# Shaping a minibinder for a methyltransferase domain

How does a small protein grip a surface where greasy aromatic rings lie among charged arginines? Rings favor nonpolar cover, while charges need water or polar partners. That is the problem this site poses on a methyltransferase type 11 domain-containing protein from Hyphomicrobiales.

Target sequence: MQSYSKVFYAWQRVGSHNSARRILPIVFEAVRPKSVVDVGCGVGTWLDVARSLGASTVGYEGEWTKALPPTYPGLDIRAADLEQPLRAGQTFDLAISMEVAEHLSPARADSFVADLVALAPNVLFSAAVPGQGGNNHVNEQWQSYWADRFAAHGYGPRDIVRPKLRNDRGVAYWYRQNAVLYSAGQPTARAEGYDFVHPEHTAWYRLIHRRLTSGLKPGTLFRPS

Starting binder, 63 residues: MSEKLTKEEQELFANLFRDYPDYAWEVISDDYPGYNTDEQKQAAIQETIDLLESGLDLEMVLN

In silico complex, binder last:
């Protein structure tokens, strides 16, 4: 596996922008936010799309992003250690945290969700499920694990992204599997099948598992029967 | 060991390789020792896609 920074940076630049352009309009239609915060914003891909939709934006990310040239000039990205409580000093109409929580220690899970709900009455959230894989995934959990933590604050799921985009190949499969809007005052009950595995996740797991366990001489992964 | 693939699975895998080339490379790189340029990696990925879309009955090599 190449360095964490290279894989993470590529993911943030290429796959995330196409996904954000398709996901955020759905969320903006439902929430109509004037202000957006992105916690774990990376190079700011989701913020760039949010500002193109008319929202003011703030991002929080670790100091490591300061070593990179700005991908999206003019974004307000502030340094924060996401393992520690976030002290934003303001609130927003929408908070975003996309594929971040699986990188934080399990002990941080409750307080991380507490930080998100303190920031906004609407939270767009996505985190890797068990077996999804990736660099430094230390807390992969089913979607219900996070839903329970939002429910503790009276935030319920508005599952408006996953059903609409399920087969949209312009959106990375992990967002079509994991991304849920949580809103204050929504019913916290969840529909049957809330813990969801996308067929593309299963397909990648089969492909990656074969590679990790083969250890065999070089050969074609696929061959004629 | 190997697993026979349906035509639906072959199409799914071809689309995954097309949609996620970096992941595709991570999966197949052991089959292409010495490939290290972007052009070589893209050629390897495309070769795999072409096989998956060839119309042949295929199997996937498993552990």
């Amino acid at each position: 596996m190449q360095s964490y920074s290279k894989v993470f940076y590529a993911w943030q630049r290429v796959g995330s922008h196409n996904s954000a352009r398709r996901i955020l309009p759905i969320v903006f239609e439902a929430v109509r936010p004037k202000s957006v915060v992105d916690v774990g914003c990376g190079v700011g891909t989701w913020l760039d799309v949010a500002r193109s939709l008319g929202a003011s934006t703030v991002g929080y990310e670790g100091e490591w992003t300061k070593a990179l040239p700005p991908t999206y000039p003019g974004l307000d990205i502030r340094a924060a250690d996401l393992e520690q409580p976030l002290r934003a000093g303001q609130t927003f109409d929408l908070a975003i945290s996309m594929e971040v929580a699986e990188h934080l220690s399990p002990a941080r899970a409750d307080s991380f969700v507490a930080d998100l709900v303190a920031l906004a009455p609407n939270v767009l959230f996505s985190a890797a499920v068990p077996g999804q894989g990736g660099n430094n995934h230390v807390n992969e959990q089913w979607q219900s694990y996070w839903a329970d933590r939002f429910a503790a604050h009276g935030y319920g799921p508005r599952d408006i992204v996953r059903p609409k985009l399920r087969n949209d190949r312009g959106v990375a499969y992990w967002y079509r599997q994991n991304a849920v809007l949580y809103s204050a005052g929504q019913p916290t009950a969840r529909a049957e099948g809330y813990d969801f595995v996308h067929p593309e996740h299963t397909a990648w797991y089969r492909l990656i598992h074969r590679r990790l366990t083969s250890g065999l001489k070089p050969g074609t992964l696929f061959r004629p029967s | 060991m190997s697993e026979k693939l349906t035509k639906e699975e072959q199409e799914l895998f071809a689309n995954l390789f097309r949609d996620y080339p970096d992941y595709a490379w991570e999966v197949i790189s052991d089959d292409y020792p010495g490939y290290n340029t972007d052009e070589q990696k893209q050629a390897a990925i495309q070769e795999t896609i072409d096989l998956l879309e060839s119309g042949l009955d295929l199997e996937m090599v498993l552990n």

A structure prediction model supplies every structure and outcome here, and none is measured. The starting binder sets its first two helices against a helical patch around the target's Trp204, and its second strand pairs with the target's backbone around Phe222. Each mutant carries two replacements in the binder and is compared with the running best, initially the starting design.

## 1. What do Leu12→Lys and Val61→Asp do?

The mutant comes out far behind in the prediction, with no reliable pose. In the starting binder, helical Leu12 rests against target Ala203, while Val61 pairs its backbone with target Leu221. Both nonpolar side chains become charged, and aspartate suits strands poorly, so either could be responsible.

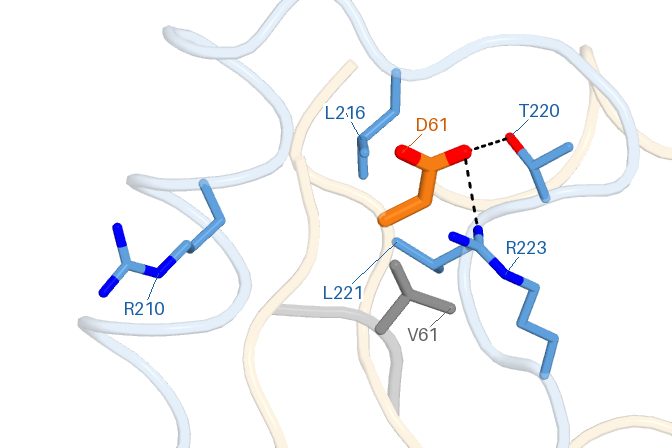
Val61→Asp near target Arg210, Leu221 and Arg223, with the old side chain gray, the new one orange and target residues blue. Dashes in these pictures mark polar contacts in a single prediction; only those that persist from model to model count as bonds in the text.

## 2. How does the binder take Leu12→Tyr with Phe13→Met?

The prediction puts it far behind, and its placement is uncertain. Phe13, on the first helix, normally lies against target Ala203, Leu207 and Phe222. Methionine may fill that space less well than a flat ring, or tyrosine may crowd the spot where Leu12 meets Ala203.

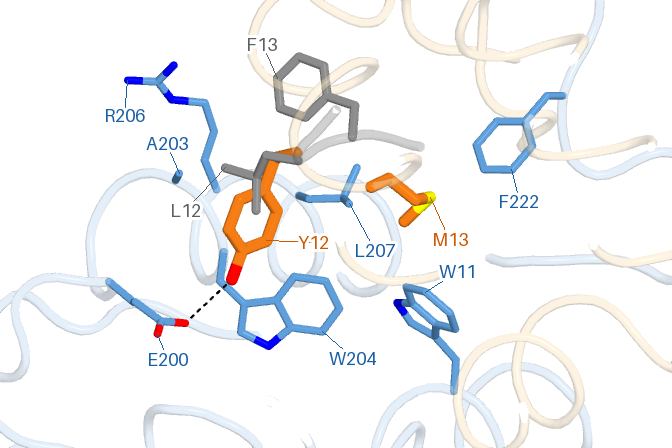
Leu12→Tyr and Phe13→Met near target Ala203, Leu207 and Phe222.

## 3. What follows from Leu16→Ile and Tyr23→Glu?

This pair comes out behind, without a dependable predicted complex. Leu16 and Tyr23 reach target Trp204 from the first and second helices, respectively. Isoleucine branches closer to the backbone, and glutamate swaps a ring for a charge, so both could disturb the tryptophan's cover.

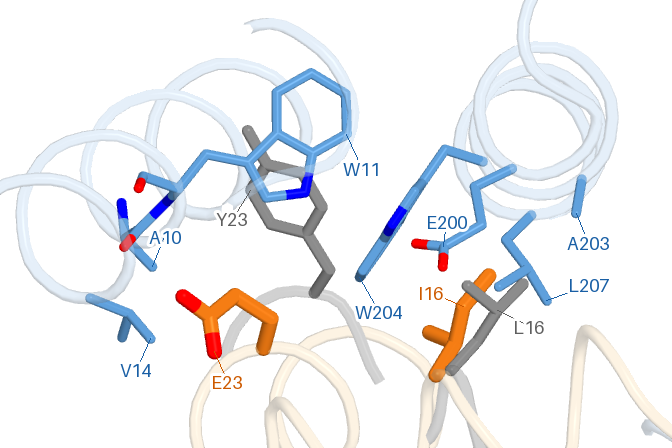
Leu16→Ile and Tyr23→Glu around target Ala203 and Trp204.

## 4. Where do Tyr20→His and Leu51→Ile leave the design?

They leave it far behind in the prediction, with its docking unresolved. The loop residue Tyr20 nestles among target Ala172, Tyr173, Trp174 and Trp204, hydrogen bonding to Arg176, Glu200 and the Tyr173 backbone. Histidine is probably too short to reproduce this, though the third-helix replacement beside target Phe222 may also matter.

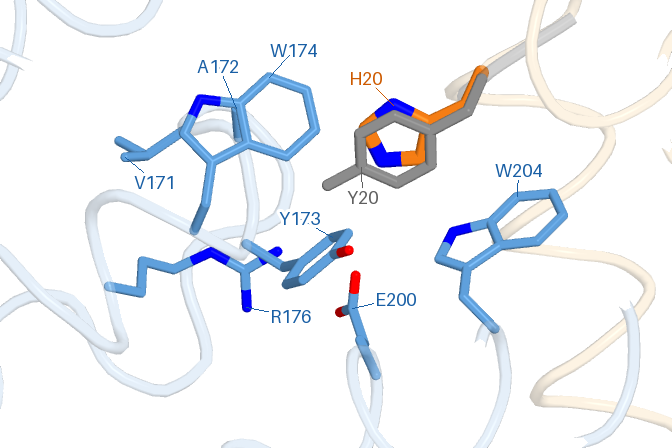
Tyr20→His, laid onto the earlier pose, among target Tyr173, Arg176, Glu200 and Trp204.

## 5. What comes of Asp22→Glu and Tyr23→Met?

The mutant comes out ahead in the prediction and becomes the running best. On the second helix, Asp22 only grazes target Ala10, whereas the longer glutamate forms a salt bridge with target Arg13. Met23 gives up the tyrosine's contact with target Trp174 but keeps Trp204 and reaches Val7 and Trp11, plausibly because it is flexible and nonpolar. Binder Phe17 also gains target Leu207. Neither replacement can be credited alone, and both carry forward.

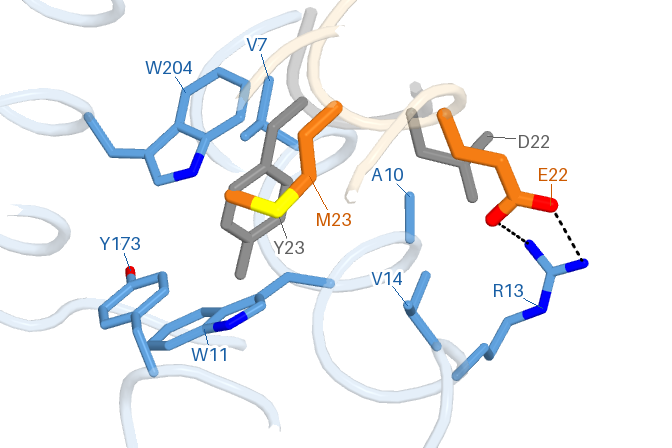
Asp22→Glu and Tyr23→Met near target Val7, Trp11, Arg13 and Trp204.

## 6. How do Arg18→Gly and Met60→Gln fare?

They fall far behind, and the prediction finds no convincing arrangement. Removing Arg18 should relieve repulsion from target Arg169, but glycine tends to destabilize helices. Meanwhile, the strand's Met60, which lies against target Arg206, Leu221 and Phe222, turns polar. Either cost could outweigh the relief.

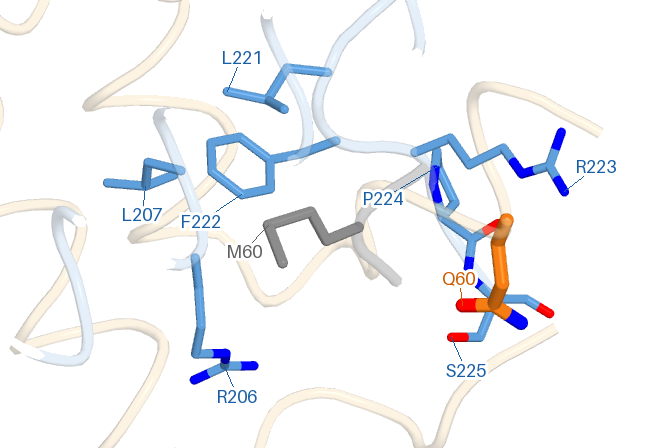
Met60→Gln, laid onto the earlier pose, near target Arg206, Leu221 and Phe222.

## 7. What happens with Leu16→His and Arg18→Ile?

The predicted result is far behind the running best, with no trustworthy pose. Isoleucine removes the positive charge near target Arg169, while histidine puts a polar ring where Leu16 fits against target Glu200, Ala203 and Trp204. A poorer fit there is a plausible, unproven cause.

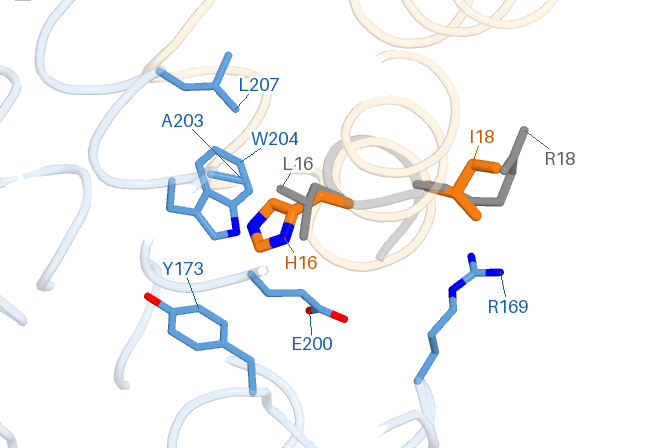
Leu16→His and Arg18→Ile, laid onto the earlier pose, near target Arg169, Glu200 and Trp204.

## 8. What is the effect of Phe17→Trp and Met60→Lys?

This mutant lands far behind in the prediction and cannot be placed with confidence. Tryptophan may be too bulky where Phe17 meets target Leu207. Lysine brings a positive charge to Met60's largely greasy niche, close to target Arg206.

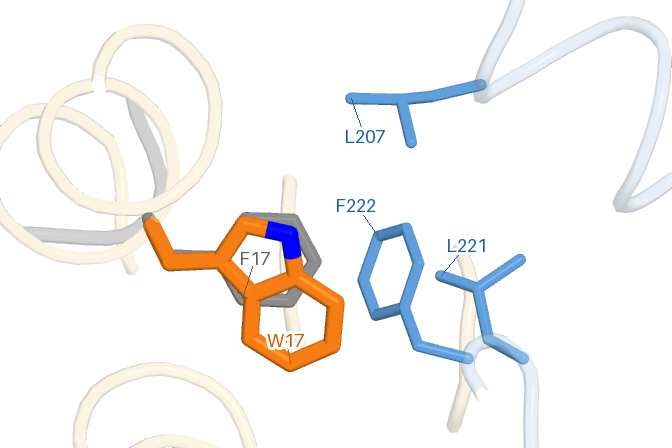
Phe17→Trp, laid onto the earlier pose, near target Leu207, Leu221 and Phe222.

## 9. How does Phe13→Gln combine with Leu16→Ile?

Together they come out far behind, leaving the predicted pose in doubt. Glutamine removes the ring lying between target Ala203, Leu207 and Phe222, and isoleucine reshapes the contact with Trp204. The other mutant carrying Ile16 trails by less, which casts suspicion on Gln13, although the two have different parents.

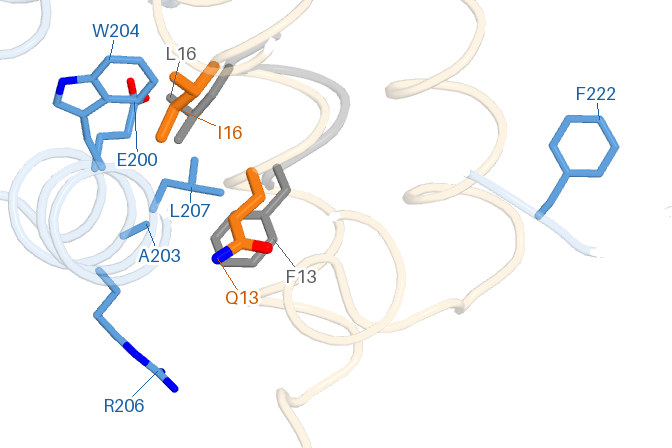
Phe13→Gln and Leu16→Ile near target Ala203, Trp204, Leu207 and Phe222.

## 10. What changes with Ser2→Tyr and Asp19→Asn?

The design drops far behind in the prediction. Tyr2, in the first strand, settles against target Arg223, which serine only brushes. However, neutral Asn19 loses the aspartate's salt bridge with target Arg169. Binder Val61 also trades its contact with Arg223 for closer packing with Leu221, and Leu62 leaves target Arg210. The missing charge pair is a likely cost, even though Arg18's repulsion disappears too.

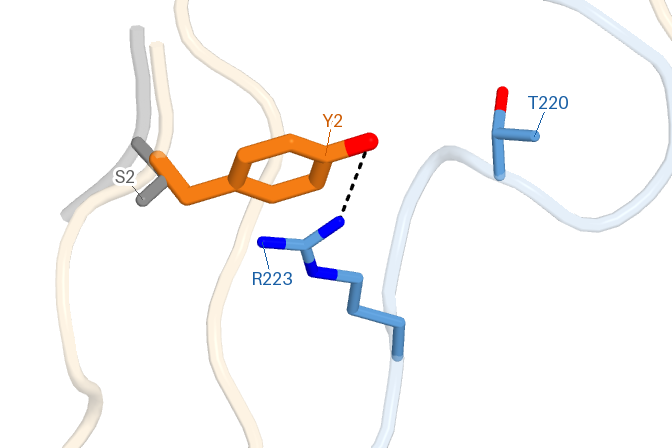
Ser2→Tyr near target Thr220 and Arg223.

## 11. What do Phe13→Tyr and Leu51→Arg bring?

In the prediction they come out ahead, and both enter the running best. Tyr13 keeps the ring against target Ala203, Leu207 and Phe222, and adds a hydrogen bond to Arg206. Arg51 still touches Phe222, as its long hydrocarbon stem allows. Binder Leu16 loses target Ala203, and Phe17 loses Leu207. A ring with a polar tip seems well matched to this greasy spot edged by arginine, but its share of the gain is not isolated.

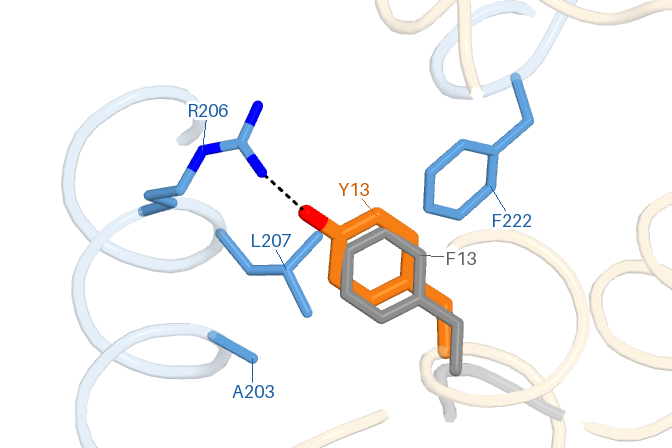
Phe13→Tyr among target Ala203, Arg206, Leu207 and Phe222.

## 12. Where does Leu52→Tyr with Leu58→Asn stand?

It stands behind the running best, and the predicted pose shifts. Tyr52, on the third helix, loses leucine's contact with target Phe222 and only skims Leu207. Asn58 no longer rests against target Arg223. Binder Leu16 regains Ala203, but Tyr13's hydrogen bond and Val27's contact with Leu207 vanish, suggesting a disturbance that spreads across the interface.

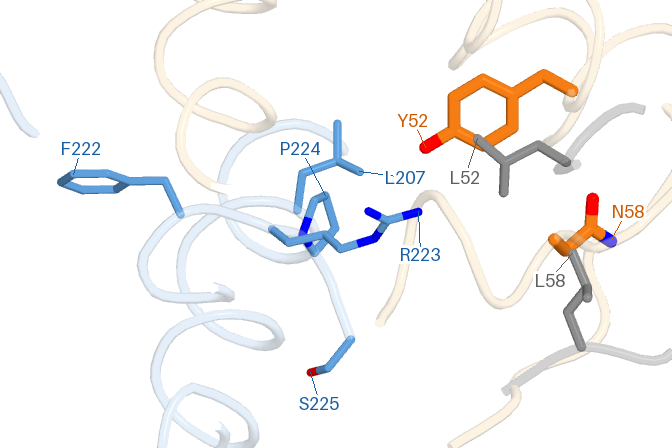
Leu52→Tyr and Leu58→Asn near target Leu207, Phe222 and Arg223.

## 13. How do Met23→Trp and Val61→Tyr turn out?

Far behind is where the prediction places them, with no settled pose. Met23 adjoins target Trp204, and Val61 lies against target Arg223 in the paired strand. Large, rigid rings may crowd either spot, though position 23 does accommodate tyrosine in the starting design.

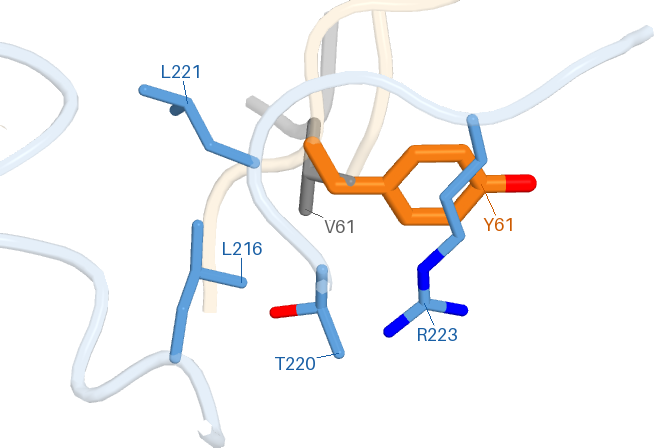
Val61→Tyr near target Leu216, Leu221 and Arg223.

## 14. What results from Asp19→Gln and Asp31→Tyr?

The mutant comes out far behind, and its predicted position is unreliable. Glutamine cannot supply Asp19's negative charge to target Arg169. On the second helix, tyrosine replaces a small acid beside target Lys217. Both mutants that neutralize Asp19 trail badly, which suggests its salt bridge matters.

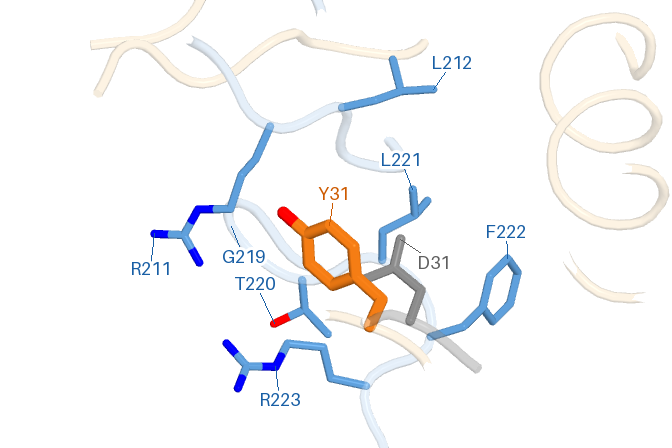
Asp31→Tyr near target Gly219, Thr220 and Leu221.

## 15. What do Leu16→Asn and Leu62→Phe produce?

They produce a design far behind in the prediction, with a shifted pose. Asn16 still touches target Trp204 and hydrogen bonds to the Glu200 backbone, while Phe62 meets target Leu207 instead of Arg210. Binder Glu3 loses its salt bridge with target Arg206, and Asp19 approaches the like-charged Glu200. The new contacts apparently fail to repay the rearrangement.

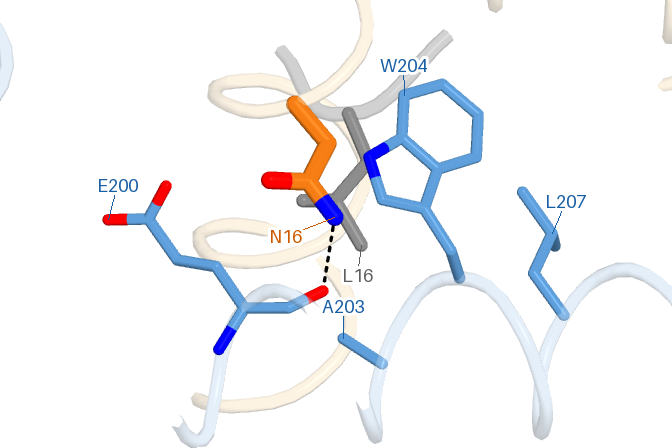
Leu16→Asn near target Glu200, Ala203 and Trp204.

## 16. How does Glu22→Ile with Leu58→Ser compare?

It comes out about level in the prediction, so the running best stays. Glu22 has no steady target partner by this stage, whereas Ile22 lies against target Tyr4, Phe8, Tyr9 and Gln12. Binder Pro21 and Lys41 also pick up target Trp11 and Phe8, respectively. Ser58 mostly gives up leucine's contact with target Arg223. Gains and losses may cancel, or neither position may matter much.

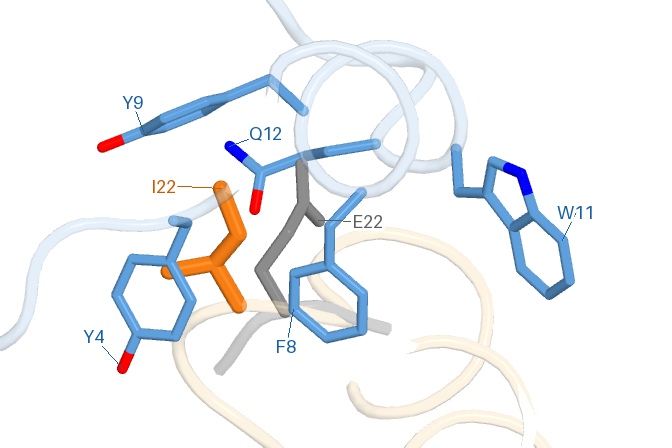
Glu22→Ile near target Tyr4, Phe8, Tyr9 and Gln12.

## What does this target want from a binder?

The best design overall is mutant 11, which carries Phe13→Tyr, Asp22→Glu, Tyr23→Met and Leu51→Arg. It comes out far ahead of the start in the prediction, with a confidently modelled interface.

Final sequence: MSEKLTKEEQELYANLFRDYPEMAWEVISDDYPGYNTDEQKQAAIQETIDRLESGLDLEMVLN

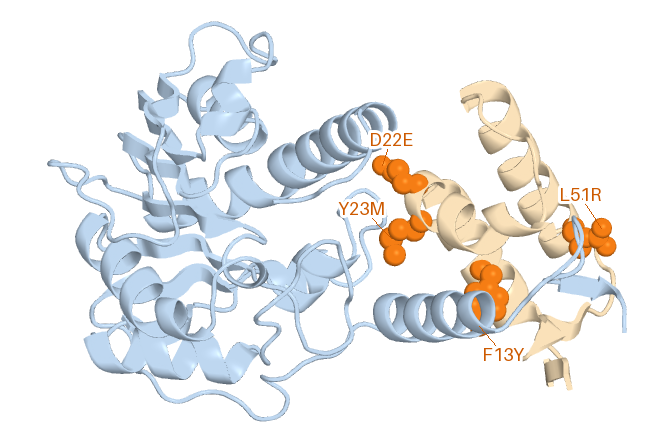
The final complex, with the target pale blue, the binder pale orange and side chains that differ from the start as orange spheres.

Because replacements come in pairs, preferences at single positions remain inferences. The predictions favor close-fitting nonpolar cover for target Trp204, supplied by binder Leu16, Phe17, Met23 and Val27. Target Phe222 is surrounded by binder Tyr13, Leu52, Met60 and their neighbors. Rings with polar tips suit positions 13 and 20, where tyrosines both pack and hydrogen bond.

Around that core, the predictions favor acids facing the target's arginines: binder Glu3 and Glu9 at Arg206, Asp19 at Arg169 and Glu59 at Arg223. They also favor keeping the backbone pairing through binder Asp57, Glu59 and Val61. Positions 22 and 58 appear more forgiving.

The changes they disfavor include losing the ring at 13, replacing Leu16, neutralizing Asp19, making Met60 polar and putting charge or bulk at 61. Extra contacts alone are not enough to put a design ahead, especially when established ones are lost along the way.